# Reading an antibody interface with pli1

Our target is the E3 SUMO-protein ligase pli1 of Schizosaccharomyces pombe.

Target sequence: YSRPFAPVVHSRIRFRKSPFYDILEQFNAPFVVPACVGTRNTISFSFHVTPPALSKLLNDPKQYRVYLFSTPSETIGFGNCLMEFPTPQMELRINNQVAHANYRRLKGKPGTTNPADITDLVSKYAGPPGNNVVIYYMNSTKSYSVVVCFVKVY

Starting antibody Fv, numbered sequentially along each chain: VH: EVQLVESGGGLVQPGGSLRLSCAASGFTFSDYYIHWVRQAPGKGLEWVAYITPYSGYTRYADSVKGRFTISADTSKNTAYLQMNSLRAEDTAVYYCARWLYRAFDIWGQGTLVTVSS VL: DIQMTQSPSSLSASVGDRVTITCRASQSISSYVAWYQQKPGKAPKLLIYKASSLQSGVPSRFSGSRSGTDFTLTISSLQPEDFATYYCQQYDNLPYTFGQGTKVEIK

Co-folded model of the target and the binder:
């Protein structure tokens, strides 16, 4: 006799609204970055830019951006999720290029971290080289869920 | 020189299946989204589906989701539309078309699918 | 879904006439609208993309414009080869949707 274990699976993450951007589309199912204490870890996943989103990125890059978001996996079912990276001891690469983002929170205050703007690293082609995300990290005490989103910036 | 050619259309009974092909030449096939767009006789255009040929990402119109499957073989520069559980309302000329960031700039000549008893 | 309502559904015109065709989007969209020409038995041919940009090889008598949710295709001086059906298409969001078409006929 075993009881079914079926964790709640969320296909979308609802982040707290921002006055600086609207999230128009989420490109990937939430990808779990596992906890990693006392050692380093590397994880990777891919995302795909849809045809209308790519058209906007190429034609209107000041208004349309691609942001990478992260939040503790335990919180994704509740809405109003706050932006938080797994650890300041991380490196994000998009298509083999280092993304420049601020991974730190102000004095541990949730929601003080900006998502990473990865727009300039996103492939302008439908195929290879695709959009690969690699996260090198260490000393993350929680699991995090990561999504790449298409946004309109104000 | 840049060209898309559809094939595989024909007459099929309701509930039947048919596989369409879209052969590409004169451009780098894997760099573009490949779409299917259909046109019922005497009617307008309806978007059906797209694929990214190398990575295999797909999306479908609600009217065909669960019945149609788009695929690609990059070694043959060909996209496919597998149509199952066909209905009379699926009767149309089926076009494949190329997309990147402009509109549909290259279309095939179309292949007619007729679903009739 | 974004619906594109095209008008008129048909028109009759003479060679040399100025022809105007409109599409209205059912909701606010940006300038991601294209115009196609289709002749009987043929595939659509791209004329205009991003509301007003002329596709390579398309004659300069074709132009496109936008005012709010209204998008307009204009043929400044109609030629014999321009008698066809014209479609607008939004590509602001999936599913892509087309207007129902405007048939331009000889008077």
């Amino acid at each position: 006799y075993s009881r079914p274990f079926a964790p709640v699976v969320h296909s979308r993450i609802r982040f707290r609204k921002s006055p600086f951007y609207d999230i128009l589309e989420q490109f990937n199912a939430p990808f779990v970055v596992p906890a990693c204490v006392g050692t380093r870890n590397t994880i990777s996943f891919s995302f795909h830019v849809t045809p209308p989103a790519l058209s906007k990125l190429l034609n209107d890059p000041k208004q349309y951006r691609v942001y990478l978001f992260s939040t503790p996996s335990e919180t994704i079912g509740f809405g109003n999720c706050l932006m938080e990276f797994p650890t300041p001891q991380m490196e994000l690469r998009i298509n083999n290029q280092v993304a420049h983002a601020n991974y730190r929170r102000l004095k541990g205050k949730p929601g003080t971290t900006n998502p990473a703007d990865i727009t300039d690293l996103v492939s302008k082609y439908a195929g290879p080289p695709g959009n690969n995300v690699v996260i090198y990290y260490m000393n993350s005490t929680k699991s995090y869920s990561v999504v790449v989103c298409f946004v309109k910036v104000y | 020189e840049v060209q898309l050619v559809e094939s595989g259309g024909g007459l099929v009974q309701p509930g039947g299946s048919l596989r369409l092909s879209c052969a590409a030449s004169g451009f780098t096939f894997s760099d573009y989204y490949i779409h299917w767009v259909r046109q019922a006789p005497g009617k307008g255009l309806e978007w059906v589906a797209y694929i990214t040929p190398y990575s295999g990402y797909t999306r479908y119109a609600d009217s065909v989701k669960g019945r149609f499957t788009i695929s690609a073989d990059t070694s043959k520069n060909t996209a496919y539309l597998q149509m199952n559980s066909l209905r009379a309302e699926d009767t149309a000329v089926y076009y494949c078309a190329r997309w990147l960031y402009r509109a549909f700039d290259i279309w095939g000549q179309g292949t007619l699918v007729t679903v009739s008893s | 879904d974004i619906q594109m309502t095209q008008s008129p559904s048909s028109l009759s015109a003479s060679v040399g006439d100025r022809v105007t065709i409109t599409c209205r989007a059912s909701q606010s969209i940006s300038s991601y609208v294209a115009w196609y020409q289709q002749k009987p038995g043929k595939a659509p041919k791209l004329l205009i993309y991003k509301a007003s940009s002329l596709q390579s090889g398309v004659p300069s008598r074709f132009s496109g414009s936008r005012s709010g949710t209204d998008f307009t295709l204009t043929i400044s001086s109609l030629q014999p080869e321009d008698f066809a059906t014209y479609y607008c298409q939004q590509y602001d969001n999936l599913p892509y949707t087309f207007g129902q078409g405007t048939k331009v006929e000889i008077k």

Every structure and outcome here is a computed prediction, with no laboratory measurement behind it.

## 1. H:p.Asp31Val/H:p.Ser55Trp/L:p.Tyr32Gln

We begin with a triple mutant, and it is predicted to reduce affinity sharply. H: and L: mark the binder's heavy and light chains, while target residues carry no prefix. In the starting design, H:Asp31 rests against Tyr125 and shares a backbone hydrogen bond with Ala126, which H:Ser55 just grazes. L:Tyr32 lies against Lys56 and hydrogen-bonds to Asp60.

The mutant cannot be placed reliably on the target. Crowding by tryptophan and loss of the tyrosine ring are both plausible causes, but we cannot separate them. We keep the starting design.

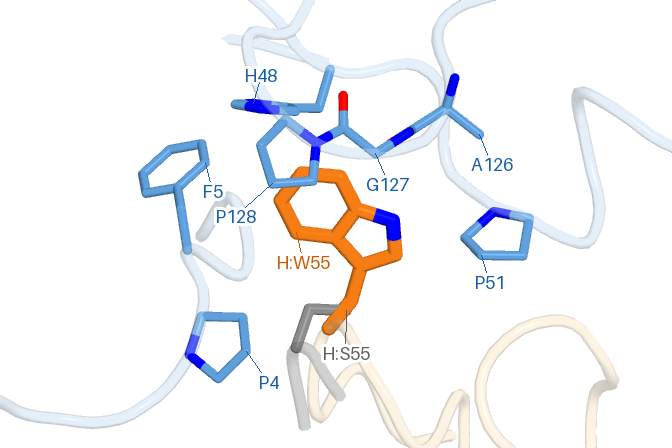
H:p.Ser55Trp near target His48, Pro51 and Ala126, with the old binder overlaid on the new pose, the old side chain gray, the new one orange and target residues blue. Here and below, any dashes link polar atoms that lie close in one sampled model; the discussion ignores those that don't recur across predictions.

## 2. H:p.Ile34Met/H:p.Leu100Ser/H:p.Arg102Asn

Next to the best design so far, this mutant is expected to bind about equally well. In CDR-H3, shrinking H:Leu100 to serine gives up packing on Tyr125, while H:Asn102 finds a hydrogen bond to Asn59 where arginine had no lasting partner. Neither H:Ile34 nor H:Met34 engages the target. Elsewhere, H:Tyr101 reaches Leu54, but H:Asp31 loses its backbone bond and H:His35 leaves Pro51. The gains and losses may cancel, and we carry nothing forward.

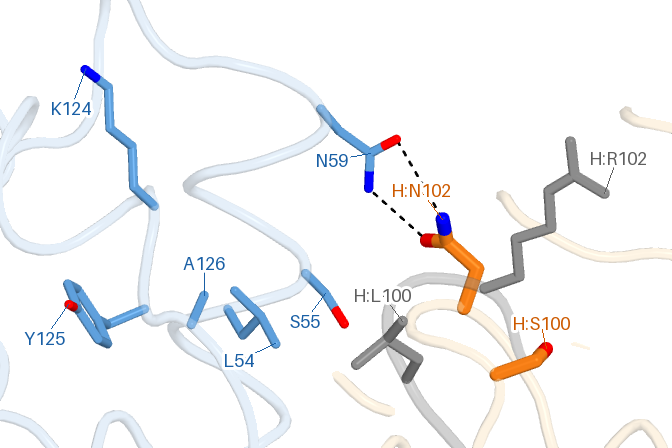
H:p.Leu100Ser/H:p.Arg102Asn with target Asn59 and Tyr125.

## 3. H:p.Asp31Trp/H:p.Tyr54Pro/L:p.Asn93Phe

Predicted binding after these mutations is reduced. H:Trp31 preserves the aspartate's contacts, and H:Pro54 in CDR-H2 still meets Pro128, adding Gly127. In CDR-L3, L:Phe93 loses the asparagine's faint touch on Pro52. L:Tyr91 comes off Ser55, yet new hydrogen bonds appear elsewhere, so the contacts offer no clear explanation. The starting design stays.

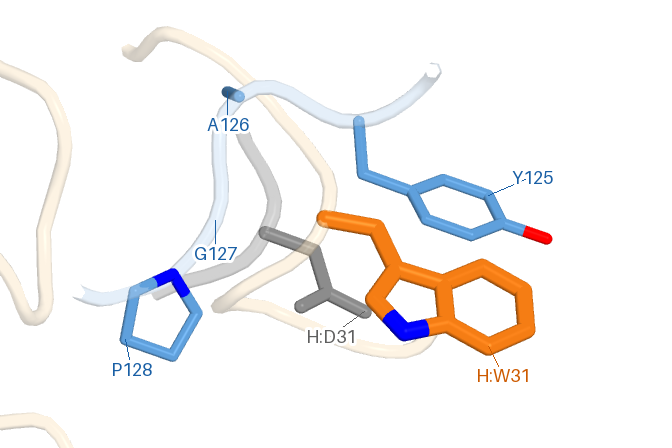
H:p.Asp31Trp beside the target loop from Tyr125 to Pro128.

## 4. H:p.Leu100Ser/H:p.Arg102Asn/L:p.Asn93Asp/L:p.Tyr96Phe

The model suggests that this combination leaves affinity higher than before. The heavy chain again trades packing on Tyr125 for a hydrogen bond to Asn59. In CDR-L3, L:Asp93 grazes Pro52 as the asparagine did, and L:Phe96 covers Pro51 as well as Pro52.

Recall that the same heavy-chain pair was neutral alongside H:Met34. That points toward the light-chain mutations, perhaps because an aromatic face suits the nonpolar proline rings, though neither is tested alone. We carry all four forward.

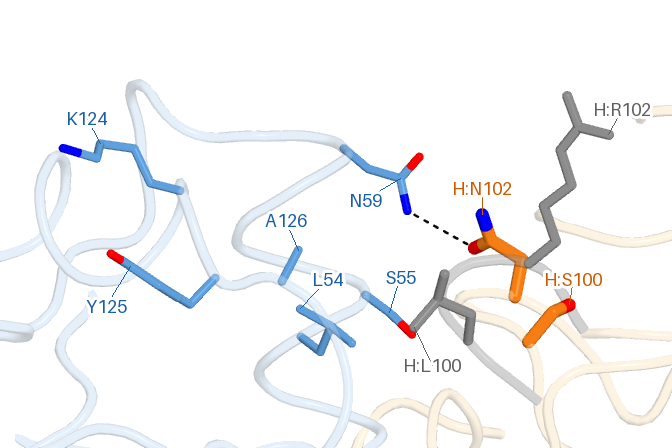
H:p.Leu100Ser/H:p.Arg102Asn among target Leu54, Ser55, Asn59 and Tyr125.

## 5. H:p.Trp99Thr/L:p.Asp93Phe

In the modelled complex, this pair is strongly affinity-reducing. Beforehand, H:Trp99 in CDR-H3 sits against Pro51 and L:Asp93 skims Pro52. Afterward, we have no trustworthy arrangement to inspect. Threonine probably cannot fill the space of an indole ring, but L:Phe93 also appeared in mutant 3, so either could contribute. We keep mutant 4.

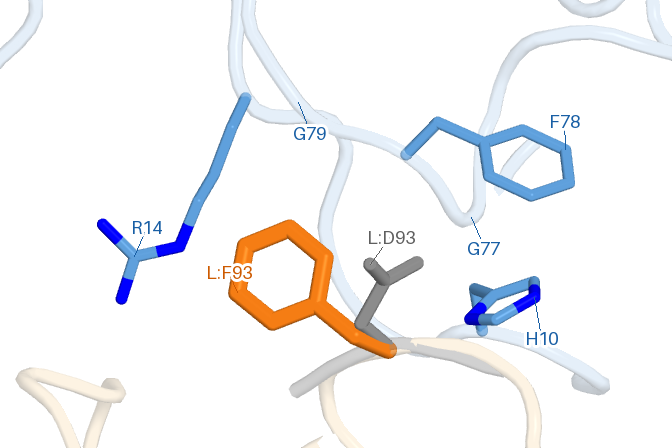
L:p.Asp93Phe with target His10, Arg14 and Phe78, the old binder overlaid on the new pose.

## 6. H:p.Tyr50His/H:p.Tyr101Leu

Against the best design so far, this mutant is predicted to bind far worse. Consider what these tyrosines do. H:Tyr50 hydrogen-bonds to His48 and leans on Pro51, while H:Tyr101 packs against Leu58 and bonds to Ser55 through its backbone. With both replaced, the model finds no convincing fit, possibly because the smaller side chains fall short of those surfaces. Both tyrosines stay.

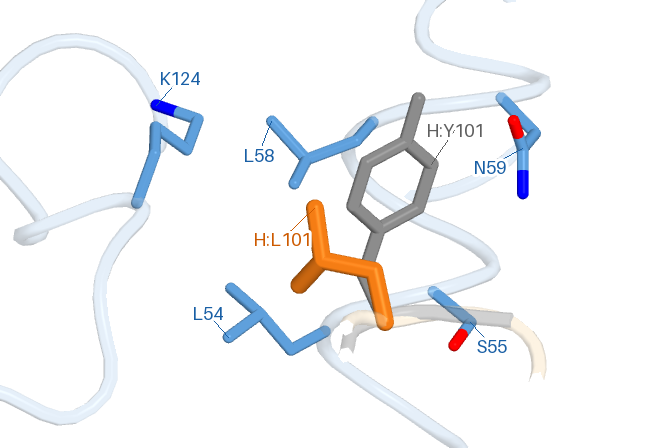
H:p.Tyr101Leu near target Leu54, Ser55 and Leu58.

## 7. H:p.Ser100Asn/L:p.Phe96Tyr

Computed binding after this pair is, tentatively, a little improved. The restored L:Tyr96 covers Pro51 and Pro52 just as phenylalanine did, so either ring seems to serve. H:Asn100, like serine, has no steady partner on the target, and H:Trp99 loses its packing on Pro51. These contacts do not account for the small gain, but this becomes the best design so far.

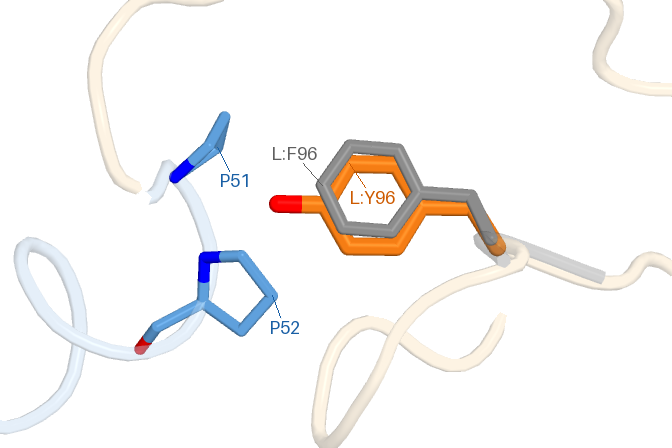
L:p.Phe96Tyr with target Pro51 and Pro52.

## 8. L:p.Lys50Arg

The model puts affinity lower after this single mutation. L:Lys50 in CDR-L2 simply rests against Asn59. Arginine keeps that contact, hydrogen-bonds to the side chain and backbone of Asn59, and forms a salt bridge with Asp60. So here is a richer set of contacts with a poorer outcome. The cost of stripping water from these polar groups may be involved, but that is conjecture. We keep lysine.

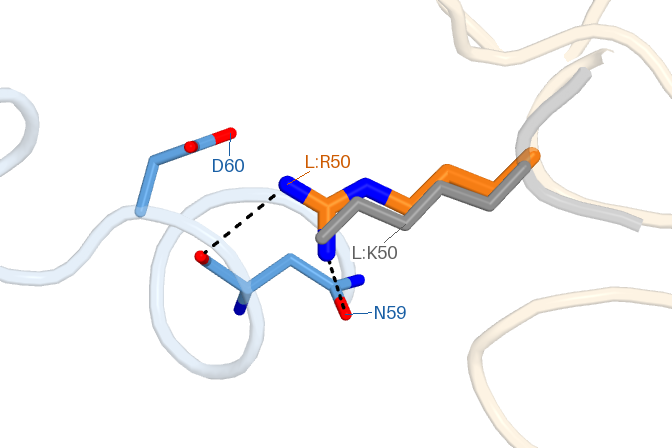
L:p.Lys50Arg with target Asn59 and Asp60.

## 9. L:p.Ser31Asn/L:p.Lys50Arg

This double mutation is predicted to be affinity-reducing. L:Arg50 again reaches Asp60 and the backbone of Asn59, while in CDR-L1 neither L:Ser31 nor L:Asn31 holds a target contact. Since arginine alone gave a similar result, it is the likelier cause. We stay with mutant 7.

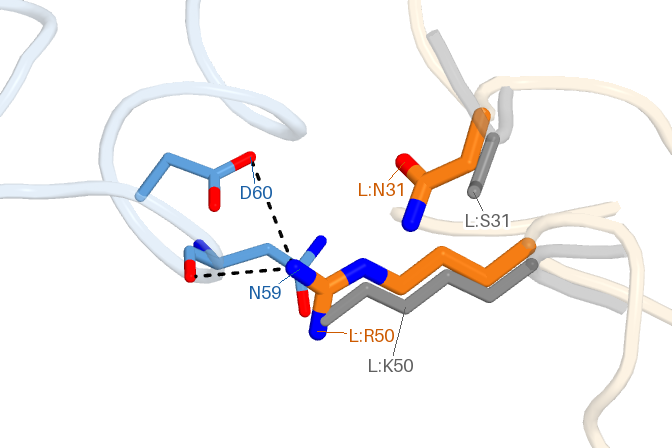
L:p.Ser31Asn/L:p.Lys50Arg with target Asn59 and Asp60.

## 10. H:p.Ser55Thr/L:p.Ser28Asp/L:p.Ser31Asn

Compared with the best design so far, this mutant is expected to bind better. In CDR-H2, H:Ser55 brushed Gly130; H:Thr55 brushes His48 instead, and nearby H:Thr52 now packs against that histidine. Threonine's extra methyl group may help settle the loop there. The CDR-L1 positions make no steady target contact before or after, though they could act indirectly. All three mutations go forward.

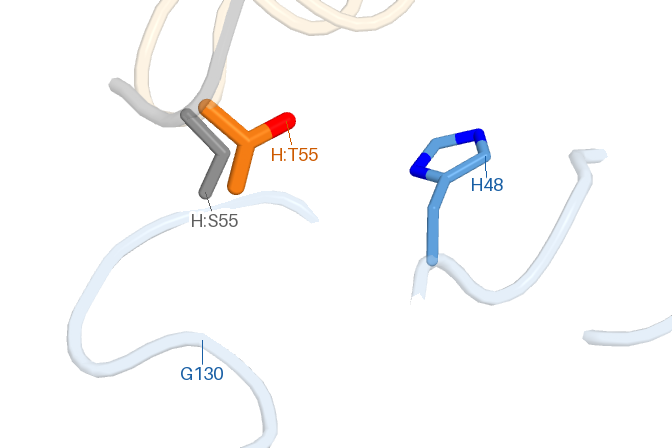
H:p.Ser55Thr with target His48 and Gly130.

## 11. L:p.Lys50Arg

Predicted binding after this mutation, now in a new background, is tentatively unchanged. Arginine adds a hydrogen bond to lysine's packing on Asn59, this time without the salt bridge. Across the interface, H:Thr55 gains packing on His48 and H:Tyr101 on Ala126, while H:Tyr50 and H:Thr52 let go of His48. Arginine has offered no advantage in any of these settings, and lysine stays.

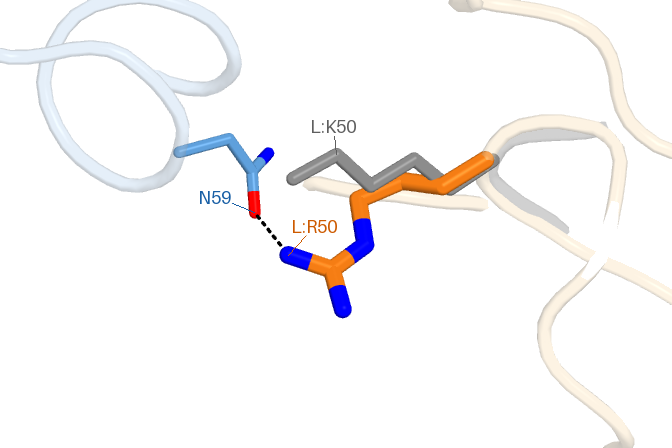
L:p.Lys50Arg beside target Asn59.

## 12. H:p.Thr55Ser/H:p.Asn100Ser

The model suggests that returning both positions to serine lowers affinity. H:Ser55 exchanges threonine's light touch on His48 for glancing contact with Ala126 and Gly130, and H:Thr52 comes off His48. That mirrors mutant 10 and supports our reading of the loop. Still, although neither H:Asn100 nor H:Ser100 holds the target, the asparagine was part of an earlier gain and may matter too. We keep mutant 10.

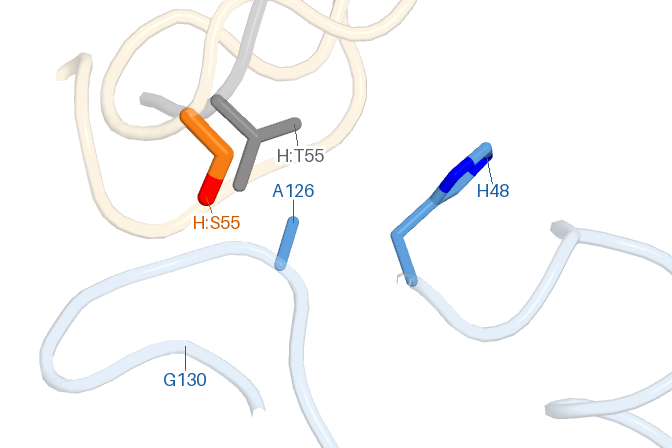
H:p.Thr55Ser with target His48, Ala126 and Gly130.

## 13. H:p.Tyr33Leu/L:p.Asp92Glu

For the computed complex, this pair is severely affinity-reducing. H:Tyr33 in CDR-H1 normally nestles among Pro51, Leu54 and Ala126 and hydrogen-bonds to the backbone of Val49. L:Asp92 holds Lys56 through a salt bridge and a backbone hydrogen bond.

The mutant yields no dependable structure, so we reason from chemistry. Leucine lacks both ring and hydroxyl, and glutamate carries its charge farther out. Either might spoil the fit, and we adopt neither.

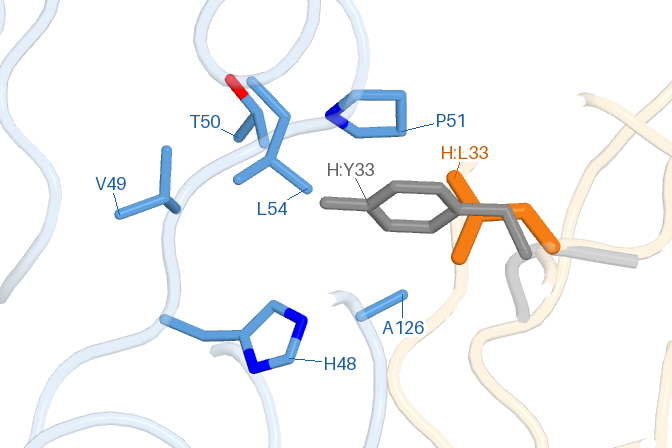
H:p.Tyr33Leu among target Val49, Pro51, Leu54 and Ala126.

## 14. L:p.Ser30Asn

Next to the best design so far, this mutant is predicted to bind about as well. L:Ser30 has no stable target contact, and asparagine only skims Asp60, Gln63 and Tyr64. Meanwhile, H:Tyr101 replaces H:Asp31 against Tyr125, and H:Tyr50 and H:Thr52 lose His48. This position seems too peripheral to add much, so serine remains.

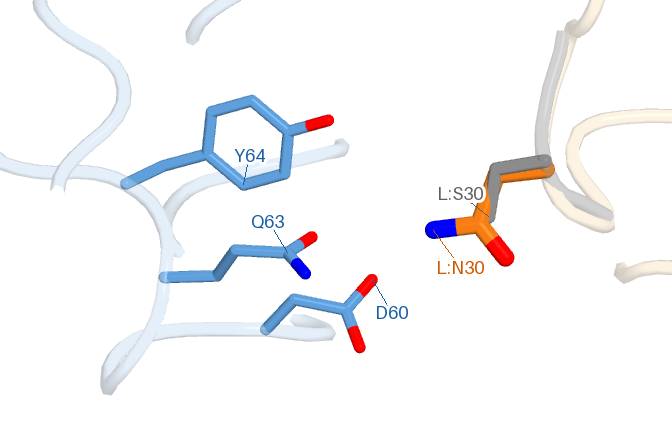
L:p.Ser30Asn near target Asp60, Gln63 and Tyr64.

## What pli1 asks of a binder

Our overall best is mutant 10, predicted to bind far better than the start, with moderate confidence in its interface. It carries H:p.Ser55Thr/H:p.Leu100Asn/H:p.Arg102Asn/L:p.Ser28Asp/L:p.Ser31Asn/L:p.Asn93Asp.

Final design: VH: EVQLVESGGGLVQPGGSLRLSCAASGFTFSDYYIHWVRQAPGKGLEWVAYITPYTGYTRYADSVKGRFTISADTSKNTAYLQMNSLRAEDTAVYYCARWNYNAFDIWGQGTLVTVSS VL: DIQMTQSPSSLSASVGDRVTITCRASQDISNYVAWYQQKPGKAPKLLIYKASSLQSGVPSRFSGSRSGTDFTLTISSLQPEDFATYYCQQYDDLPYTFGQGTKVEIK

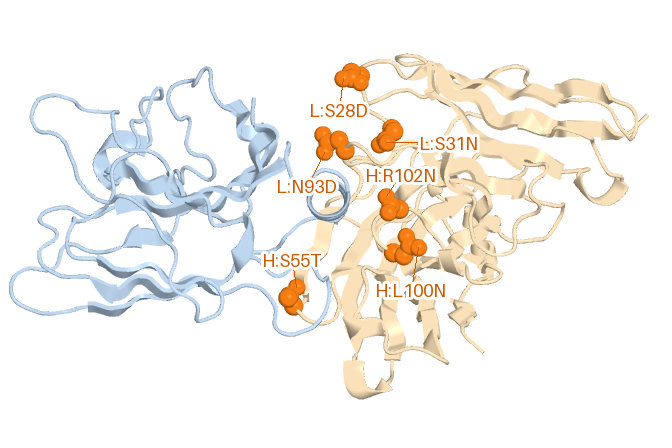
The whole final complex, with the target pale blue, the binder pale orange and side chains that differ from the start as orange spheres.

The predictions favor aromatic rings around the target helix that begins at Pro51. H:Tyr33 and H:Tyr50 combine packing there with hydrogen bonds, L:Tyr96 covers Pro52, and H:Tyr101 meets Leu54 and Leu58. Beside the helix, H:Tyr54 lies along the loop from Gly127 to Gly130.

Around those rings, they favor matched polar partners: L:Asp92 for Lys56, H:Arg59 for Glu25, L:Tyr32 for Asp60 and H:Asn102 for Asn59. Small polar residues such as H:Thr55, H:Asn100 and L:Asp93 accompany the gains, although none is tested alone.

They disfavor combinations that strip the large rings from H:Tyr33, H:Tyr50, H:Trp99, H:Tyr101 or L:Tyr32, and those that introduce L:Phe93. L:Arg50 is neutral at best, despite its extra bonds. On this evidence, the predictions reward keeping the aromatic core and making modest changes around its edge.